Improving a nanobody against a Roadblock/LAMTOR2 domain protein

The target is a Roadblock/LAMTOR2 domain-containing protein from an Acidobacteriota bacterium. The site is made up mostly of loops, with a few residues from the neighboring helices and strands.

Target sequence: MSFRDILADLLQTTRGAIGAAFLDSEGESVEVASARPFDTDDHELRVIGAYAGIFLSHLRRIAEATNSGSSARFKIDFAASRIFCCALGDGYYLVAVVDAAAVEGTVWQGLERCRAALLAEM

Starting nanobody: QVQLQESGGGLVQAGGSLRLSCAASAADISDYNMGWYRQAPGKERAAAAAATFGGTTYAADSVKGRFTISRDNAKNTVYLQMNSLKPEDTAVYYCAASYYNSVDELYWGQGTQVTVSS

All structures and outcomes here come from computation, and none from experiment. Numbering runs sequentially along each chain, with no antibody scheme applied.

On the target, the loop from Arg36 to Asp41 presents nonpolar Pro37 and Phe38 between charged neighbors. The site also includes Gln12, Arg15, Ile18, Glu44 and Asp99. The nanobody meets it with all three CDRs and part of its framework. Each variant is made from the best design so far, called the parent, and compared with it.

With leucine in place of Thr52 and glutamate in place of Leu106, the complex is predicted to be far less stable. In the parent, Thr52 of CDR2 lies against the target's Ile18, Phe38 and Asp99 and hydrogen bonds to that aspartate, while Leu106 of CDR3 rests on the target's Arg36. Leucine has no hydroxyl to continue the bond, but the variant cannot be placed reliably on the target, and either mutation could be responsible.

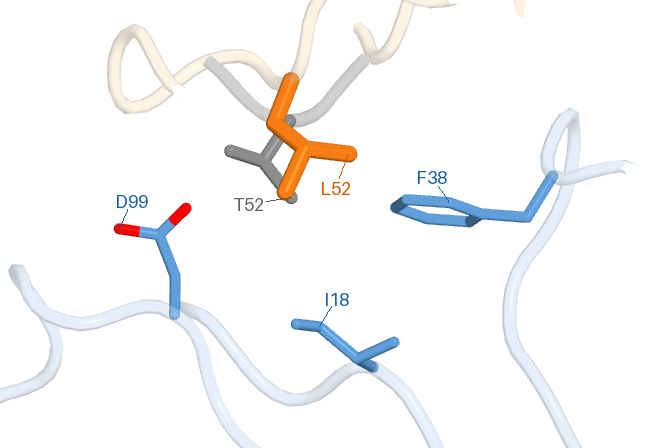
Leucine in place of Thr52 near the target's Ile18, Phe38 and Asp99, with the old side chain gray, the new one orange and target residues blue. These views use one predicted model apiece and draw its polar contacts as dashes; only those that persist from model to model count as bonds in the text.

Bearing phenylalanine in place of Asn33 and arginine in place of Tyr100, the nanobody is predicted to bind less strongly. Asn33 of CDR1 sits against the target's Pro37 and Phe38, and Tyr100 of CDR3 against its Arg15. A ring may crowd the first spot, and a positive charge may be repelled at the second, though there is no trustworthy structure to check either idea.

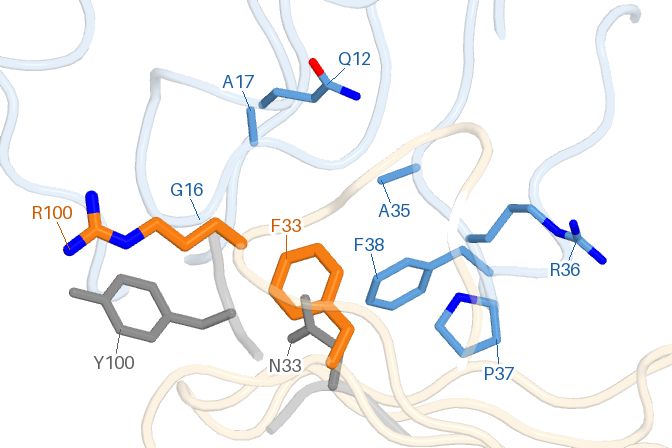
Phenylalanine in place of Asn33 and arginine in place of Tyr100, with target residues including Gln12, Pro37 and Phe38.

Putting leucine in place of Phe53 and proline in place of Gly54 is expected to leave a weaker binder. In the parent's CDR2, Phe53 leans on the target's Arg15 and Gly54 only grazes its Asp99. The new binding geometry is uncertain. Leucine gives up a flat face that suits arginine, and proline restricts the backbone, so both are plausible costs.

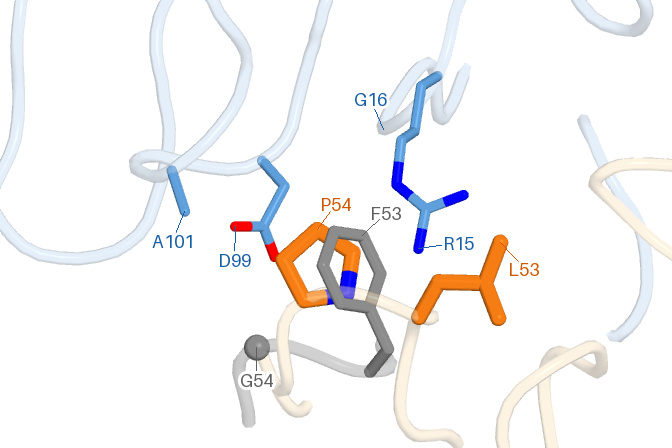
Leucine in place of Phe53 and proline in place of Gly54, near the target's Arg15, Gly16, Asp99 and Ala101.

For glutamate in place of Leu106 alone, the result is a loss of predicted binding. One might expect a salt bridge with the target's Arg36, but no dependable complex emerges. Arginine has a long nonpolar stem, and covering it with leucine may be worth more than offering an opposite charge.

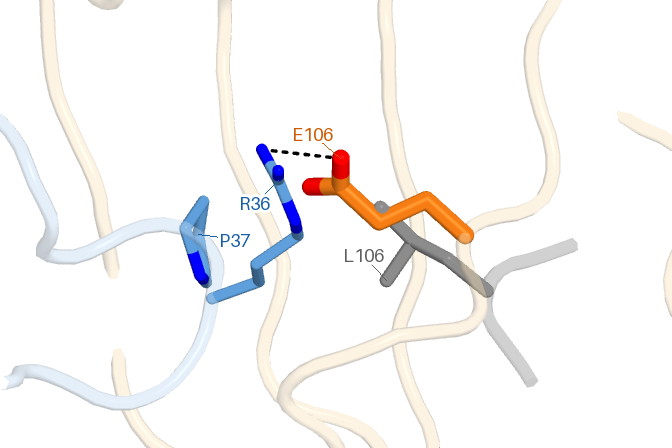
Glutamate in place of Leu106, near the target's Arg36 and Pro37.

Modelling valine in place of Gly54 together with glutamate in place of Leu106 puts the variant far below the parent. Again its contacts cannot be read with confidence. Since the drop exceeds that for Glu106 alone, valine probably adds its own penalty. Both replacements of Gly54 fit the idea that this spot beside the target's Asp99 needs a tiny, flexible residue.

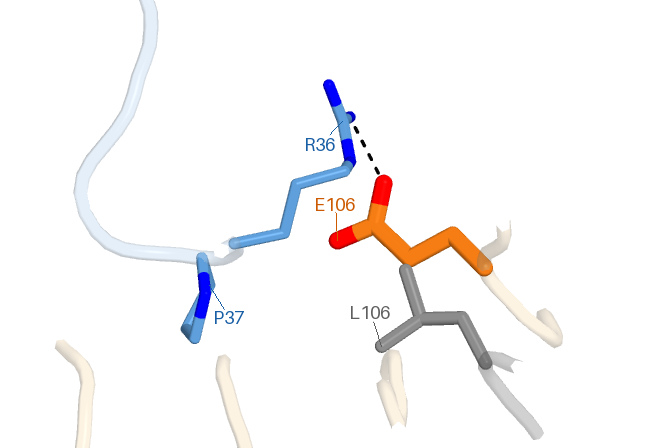
Glutamate in place of Leu106, with the target's Arg36 and Pro37 alongside.

The variant with tyrosine in place of Phe53 and asparagine in place of Asp104 is predicted to gain affinity. Tyr53 keeps the ring and adds a hydroxyl, and it trades contact with the target's Arg15 for packing and a hydrogen bond with Asp99. In CDR3, Asn104 loses the aspartate's hydrogen bond to the target's Gln12 and only brushes Gln12 and Arg36. The nanobody's Asp61 gains contact with the target's Asp41, while its Thr52 loses some packing and its Thr56 a hydrogen bond. The tyrosine's new bond may explain the gain, but neither mutation is tested alone. Both carry forward.

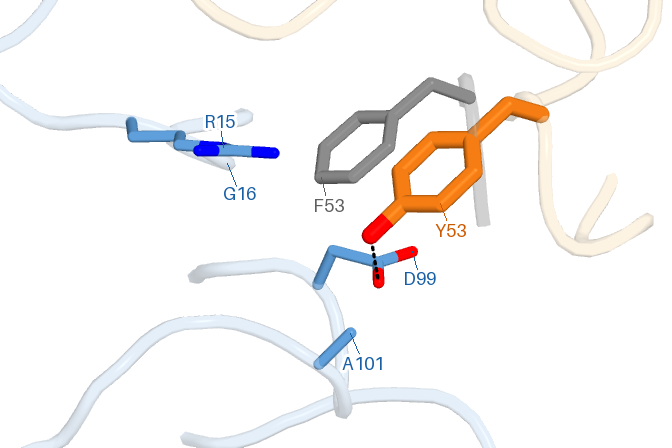
Tyrosine in place of Phe53, near the target's Arg15, Gly16, Asp99 and Ala101.

With isoleucine in place of Tyr58 and phenylalanine in place of Tyr100, the modelled complex is more stable. Tyr58 of CDR2 touches the target's Ile18 and Phe38, whereas the smaller, branched isoleucine settles against Phe38 and Thr40. Phe100 gives up a hydrogen bond to the target's Arg15 but still lies against it, suggesting that the ring is sufficient. The nanobody's Thr52 also recovers its packing with the target's Ile18 and Asp99, and Tyr53 reaches the target's Arg15, so CDR2 may sit better overall. This becomes the parent.

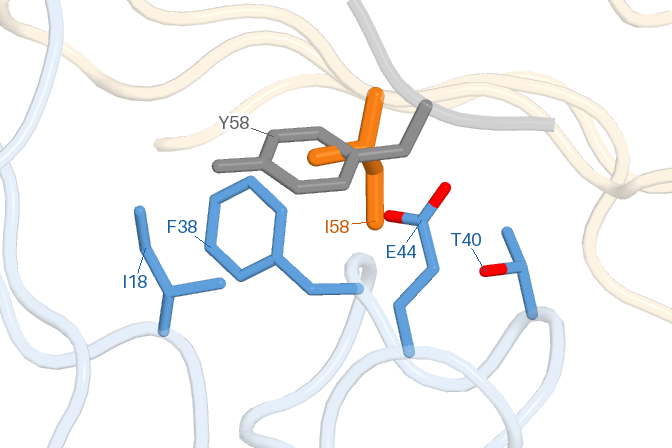
Isoleucine in place of Tyr58, near the target's Ile18, Phe38, Thr40 and Glu44.

Bearing leucine in place of Thr56 and proline in place of Val103, the nanobody is predicted to bind more strongly. Thr56 of CDR2 touches the target's Ile18 and hydrogen bonds to its Asp99 and Ala80 backbone. Leucine exchanges these for packing against Ala80 and Ser81. In CDR3, Pro103 meets the target's Gln12, where the parent's valine has no lasting contact, and it may also stiffen the loop. Hydrogen bonds must compete with water, which could be why losing them is affordable. Both mutations are kept.

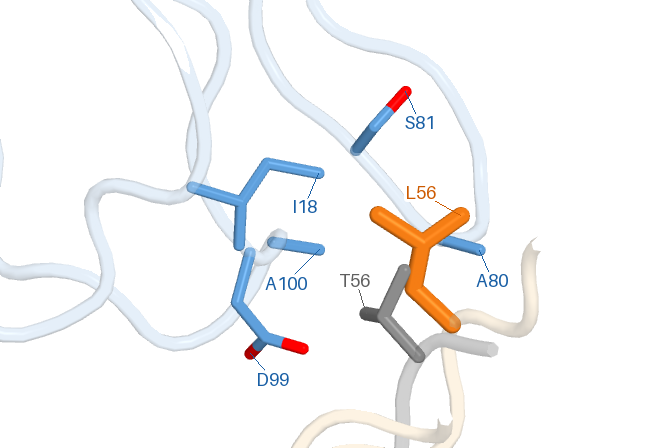
Leucine in place of Thr56, near the target's Ile18, Ala80, Ser81 and Asp99.

Putting alanine in place of Tyr53 and histidine in place of Ile58 is expected to leave a weaker binder. The parent's Tyr53 rests on the target's Asp99 and Ala101, while alanine makes no consistent contact. His58 keeps isoleucine's contacts with the target's Phe38 and Thr40 and even adds a hydrogen bond to Glu44. The missing ring looks the likelier cost, although burying a polar histidine could contribute.

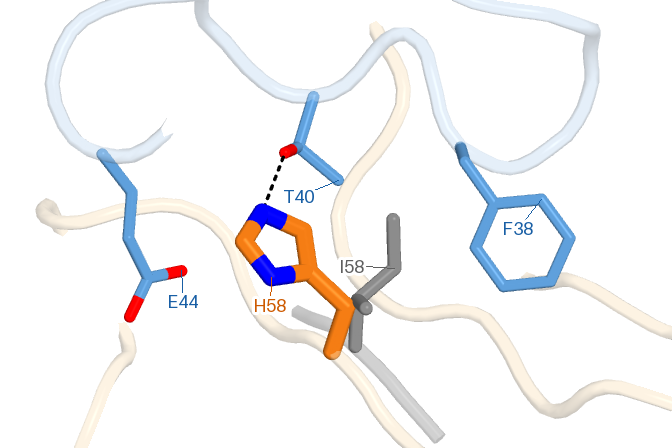
Histidine in place of Ile58, near the target's Phe38, Thr40 and Glu44.

For phenylalanine in place of Ala50 and asparagine in place of Ala59, the result is a large loss of predicted binding. Both are in CDR2, where Ala50 fits against the target's Pro37 and Phe38, and Ala59 just skims its Thr40 and Asp41. The variant finds no convincing arrangement on the target. A reasonable guess is that a ring cannot fit in the space of Ala50's methyl group.

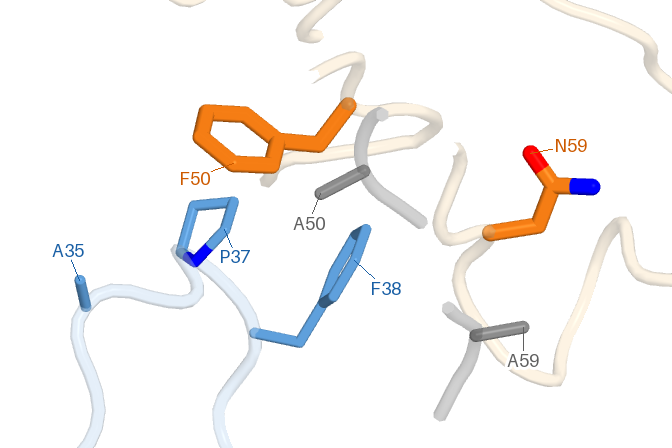
Phenylalanine in place of Ala50 and asparagine in place of Ala59, with the target's Ala35, Pro37 and Phe38.

Modelling aspartate in place of Asn33 puts the variant above the parent. The two side chains have nearly the same shape, and both lie against the target's Pro37 and Phe38. The visible gain is elsewhere, as the nanobody's Leu56 picks up packing and a backbone hydrogen bond with the target's Asp99. This single mutation earns the credit and is kept, though its own contacts do not explain why. The charge might suit the site's arginines, but no salt bridge to them appears.

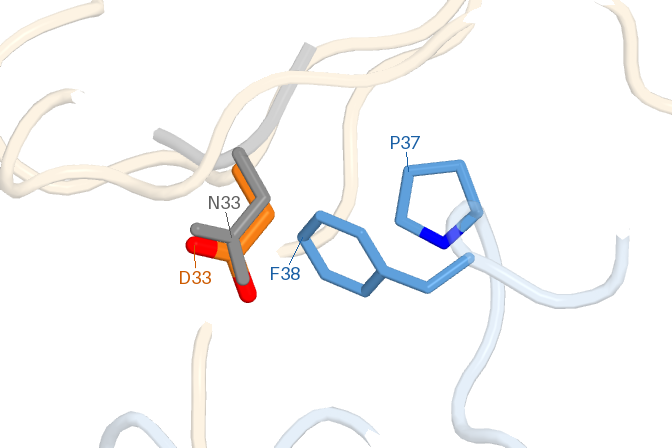
Aspartate in place of Asn33, near the target's Pro37 and Phe38.

The variant with phenylalanine in place of Tyr53 and tyrosine in place of Ile58 is predicted to lose a great deal of affinity. Both mutations restore starting residues, and both touch more of the target: Phe53 adds Asp99 and Ala101 to Arg15 and Gly16, and Tyr58 adds Ile18 to Phe38. However, the nanobody's Leu56 loses the target's Ser81 and its backbone bond to Asp99, and framework Ala47 loses the target's Asp39. Extra local contact seems to come at the expense of the wider fit.

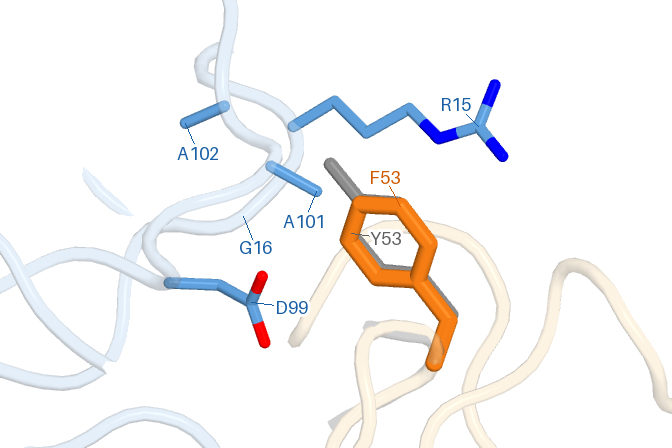
Phenylalanine in place of Tyr53, near the target's Arg15, Gly16, Asp99 and Ala101.

With alanine in place of Ser98, the modelled complex is about equally stable. Either side chain at this CDR3 position makes only glancing contact with the target's Arg36 and Pro37, so the hydroxyl appears to contribute little. The parent keeps its serine.

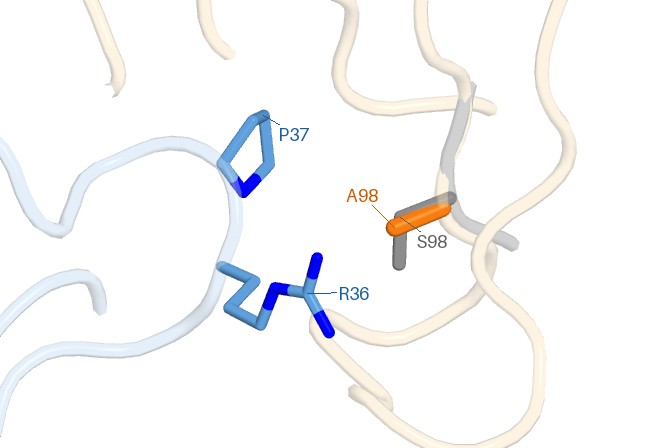
Alanine in place of Ser98, near the target's Arg36 and Pro37.

Bearing leucine in place of Tyr32 and serine in place of Tyr99, the nanobody is predicted to bind more strongly. Neither position, in CDR1 and CDR3 respectively, holds a persistent contact with the target before or after. The nanobody's neighboring Asp31, though, gains a backbone hydrogen bond with the target's Arg15. Removing the bulky rings may let the loops settle differently, and both mutations carry forward.

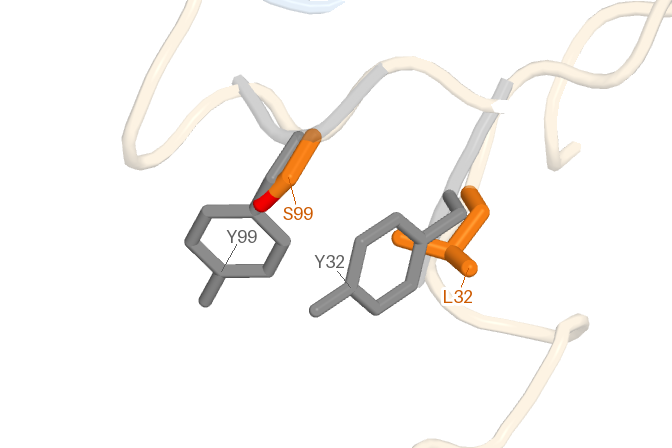
Leucine in place of Tyr32 and serine in place of Tyr99, with no target residue close enough to be drawn.

Putting arginine in place of Gly35 and serine in place of Ala51 is expected to leave a far weaker binder. Gly35 of CDR1 just reaches the target's Pro37, and Ala51 of CDR2 its Phe38. No reliable structure results, but a long, charged arginine probably has too little room here. Slight contact at a glycine need not mean there is space to fill.

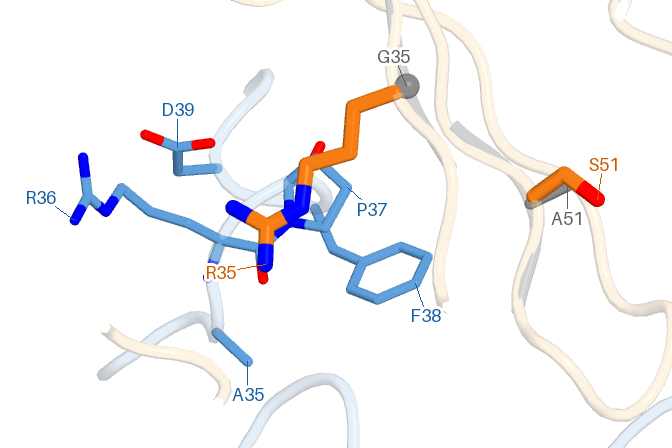
Arginine in place of Gly35 and serine in place of Ala51, laid onto the parent's pose beside the target's Ala35 through Asp39.

For tyrosine in place of Gly35 and lysine in place of Thr52, the result is a large loss of predicted binding. Tyr35 does press against the target's Pro37, but the nanobody shifts. Its Tyr37 loses packing and a hydrogen bond with the target's Asp39, and its Asp33 loses the target's Phe38. Lys52 touches the target's Ile18 and Asp99 without forming a salt bridge, and gives up threonine's hydrogen bond and Phe38 contact. A few new contacts elsewhere do not compensate. Crowding at position 35 would fit both variants tried there, though neither isolates it.

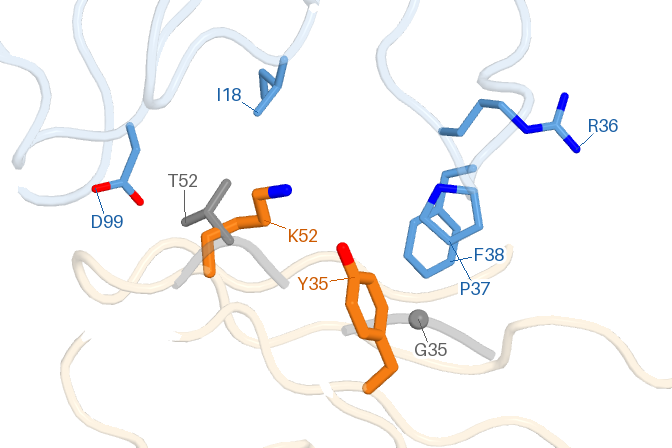
Tyrosine in place of Gly35 and lysine in place of Thr52, with target residues including Ile18, Pro37, Phe38 and Asp99.

The best design carries Leu32, Asp33, Tyr53, Leu56, Ile58, Ser99, Phe100, Pro103 and Asn104, and is predicted to bind far better than the starting nanobody.

Final sequence: QVQLQESGGGLVQAGGSLRLSCAASAADISDLDMGWYRQAPGKERAAAAAATYGGLTIAADSVKGRFTISRDNAKNTVYLQMNSLKPEDTAVYYCAASSFNSPNELYWGQGTQVTVSS

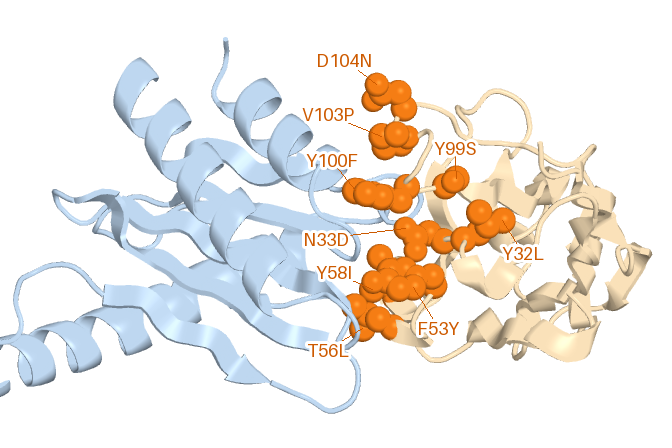
The whole final complex, with the target pale blue, the nanobody pale orange and the side chains that differ from the start as orange spheres.

The predictions favor a binder that leaves room for the target's Pro37 and Phe38, using small Gly35 and Ala50, compact Asp33 and branched, nonpolar Ile58. On the side of the target's Asp99 and Ala80, they favor a short hydrogen bonding threonine at binder position 52 and a leucine at 56, with glycine kept at 54. The target's arginines are met by rings and nonpolar surface: Tyr53 and Phe100 at Arg15, and Leu106 at Arg36. In the best design, Pro103 and Asn104 engage the target's Gln12, while framework Tyr37 hydrogen bonds to the target's Asp39 and Lys64 forms a salt bridge with its Glu44. Smaller residues at binder positions 32 and 99 appear to help indirectly.

The predictions argue against bulk at binder positions 33, 35 and 50, replacing Thr52 or Gly54, removing the ring at 53, and putting glutamate at 106 merely because an arginine is near. Most of these preferences come from paired mutations, so the firmest are the ones seen alone: aspartate over asparagine at 33, and leucine over glutamate at 106.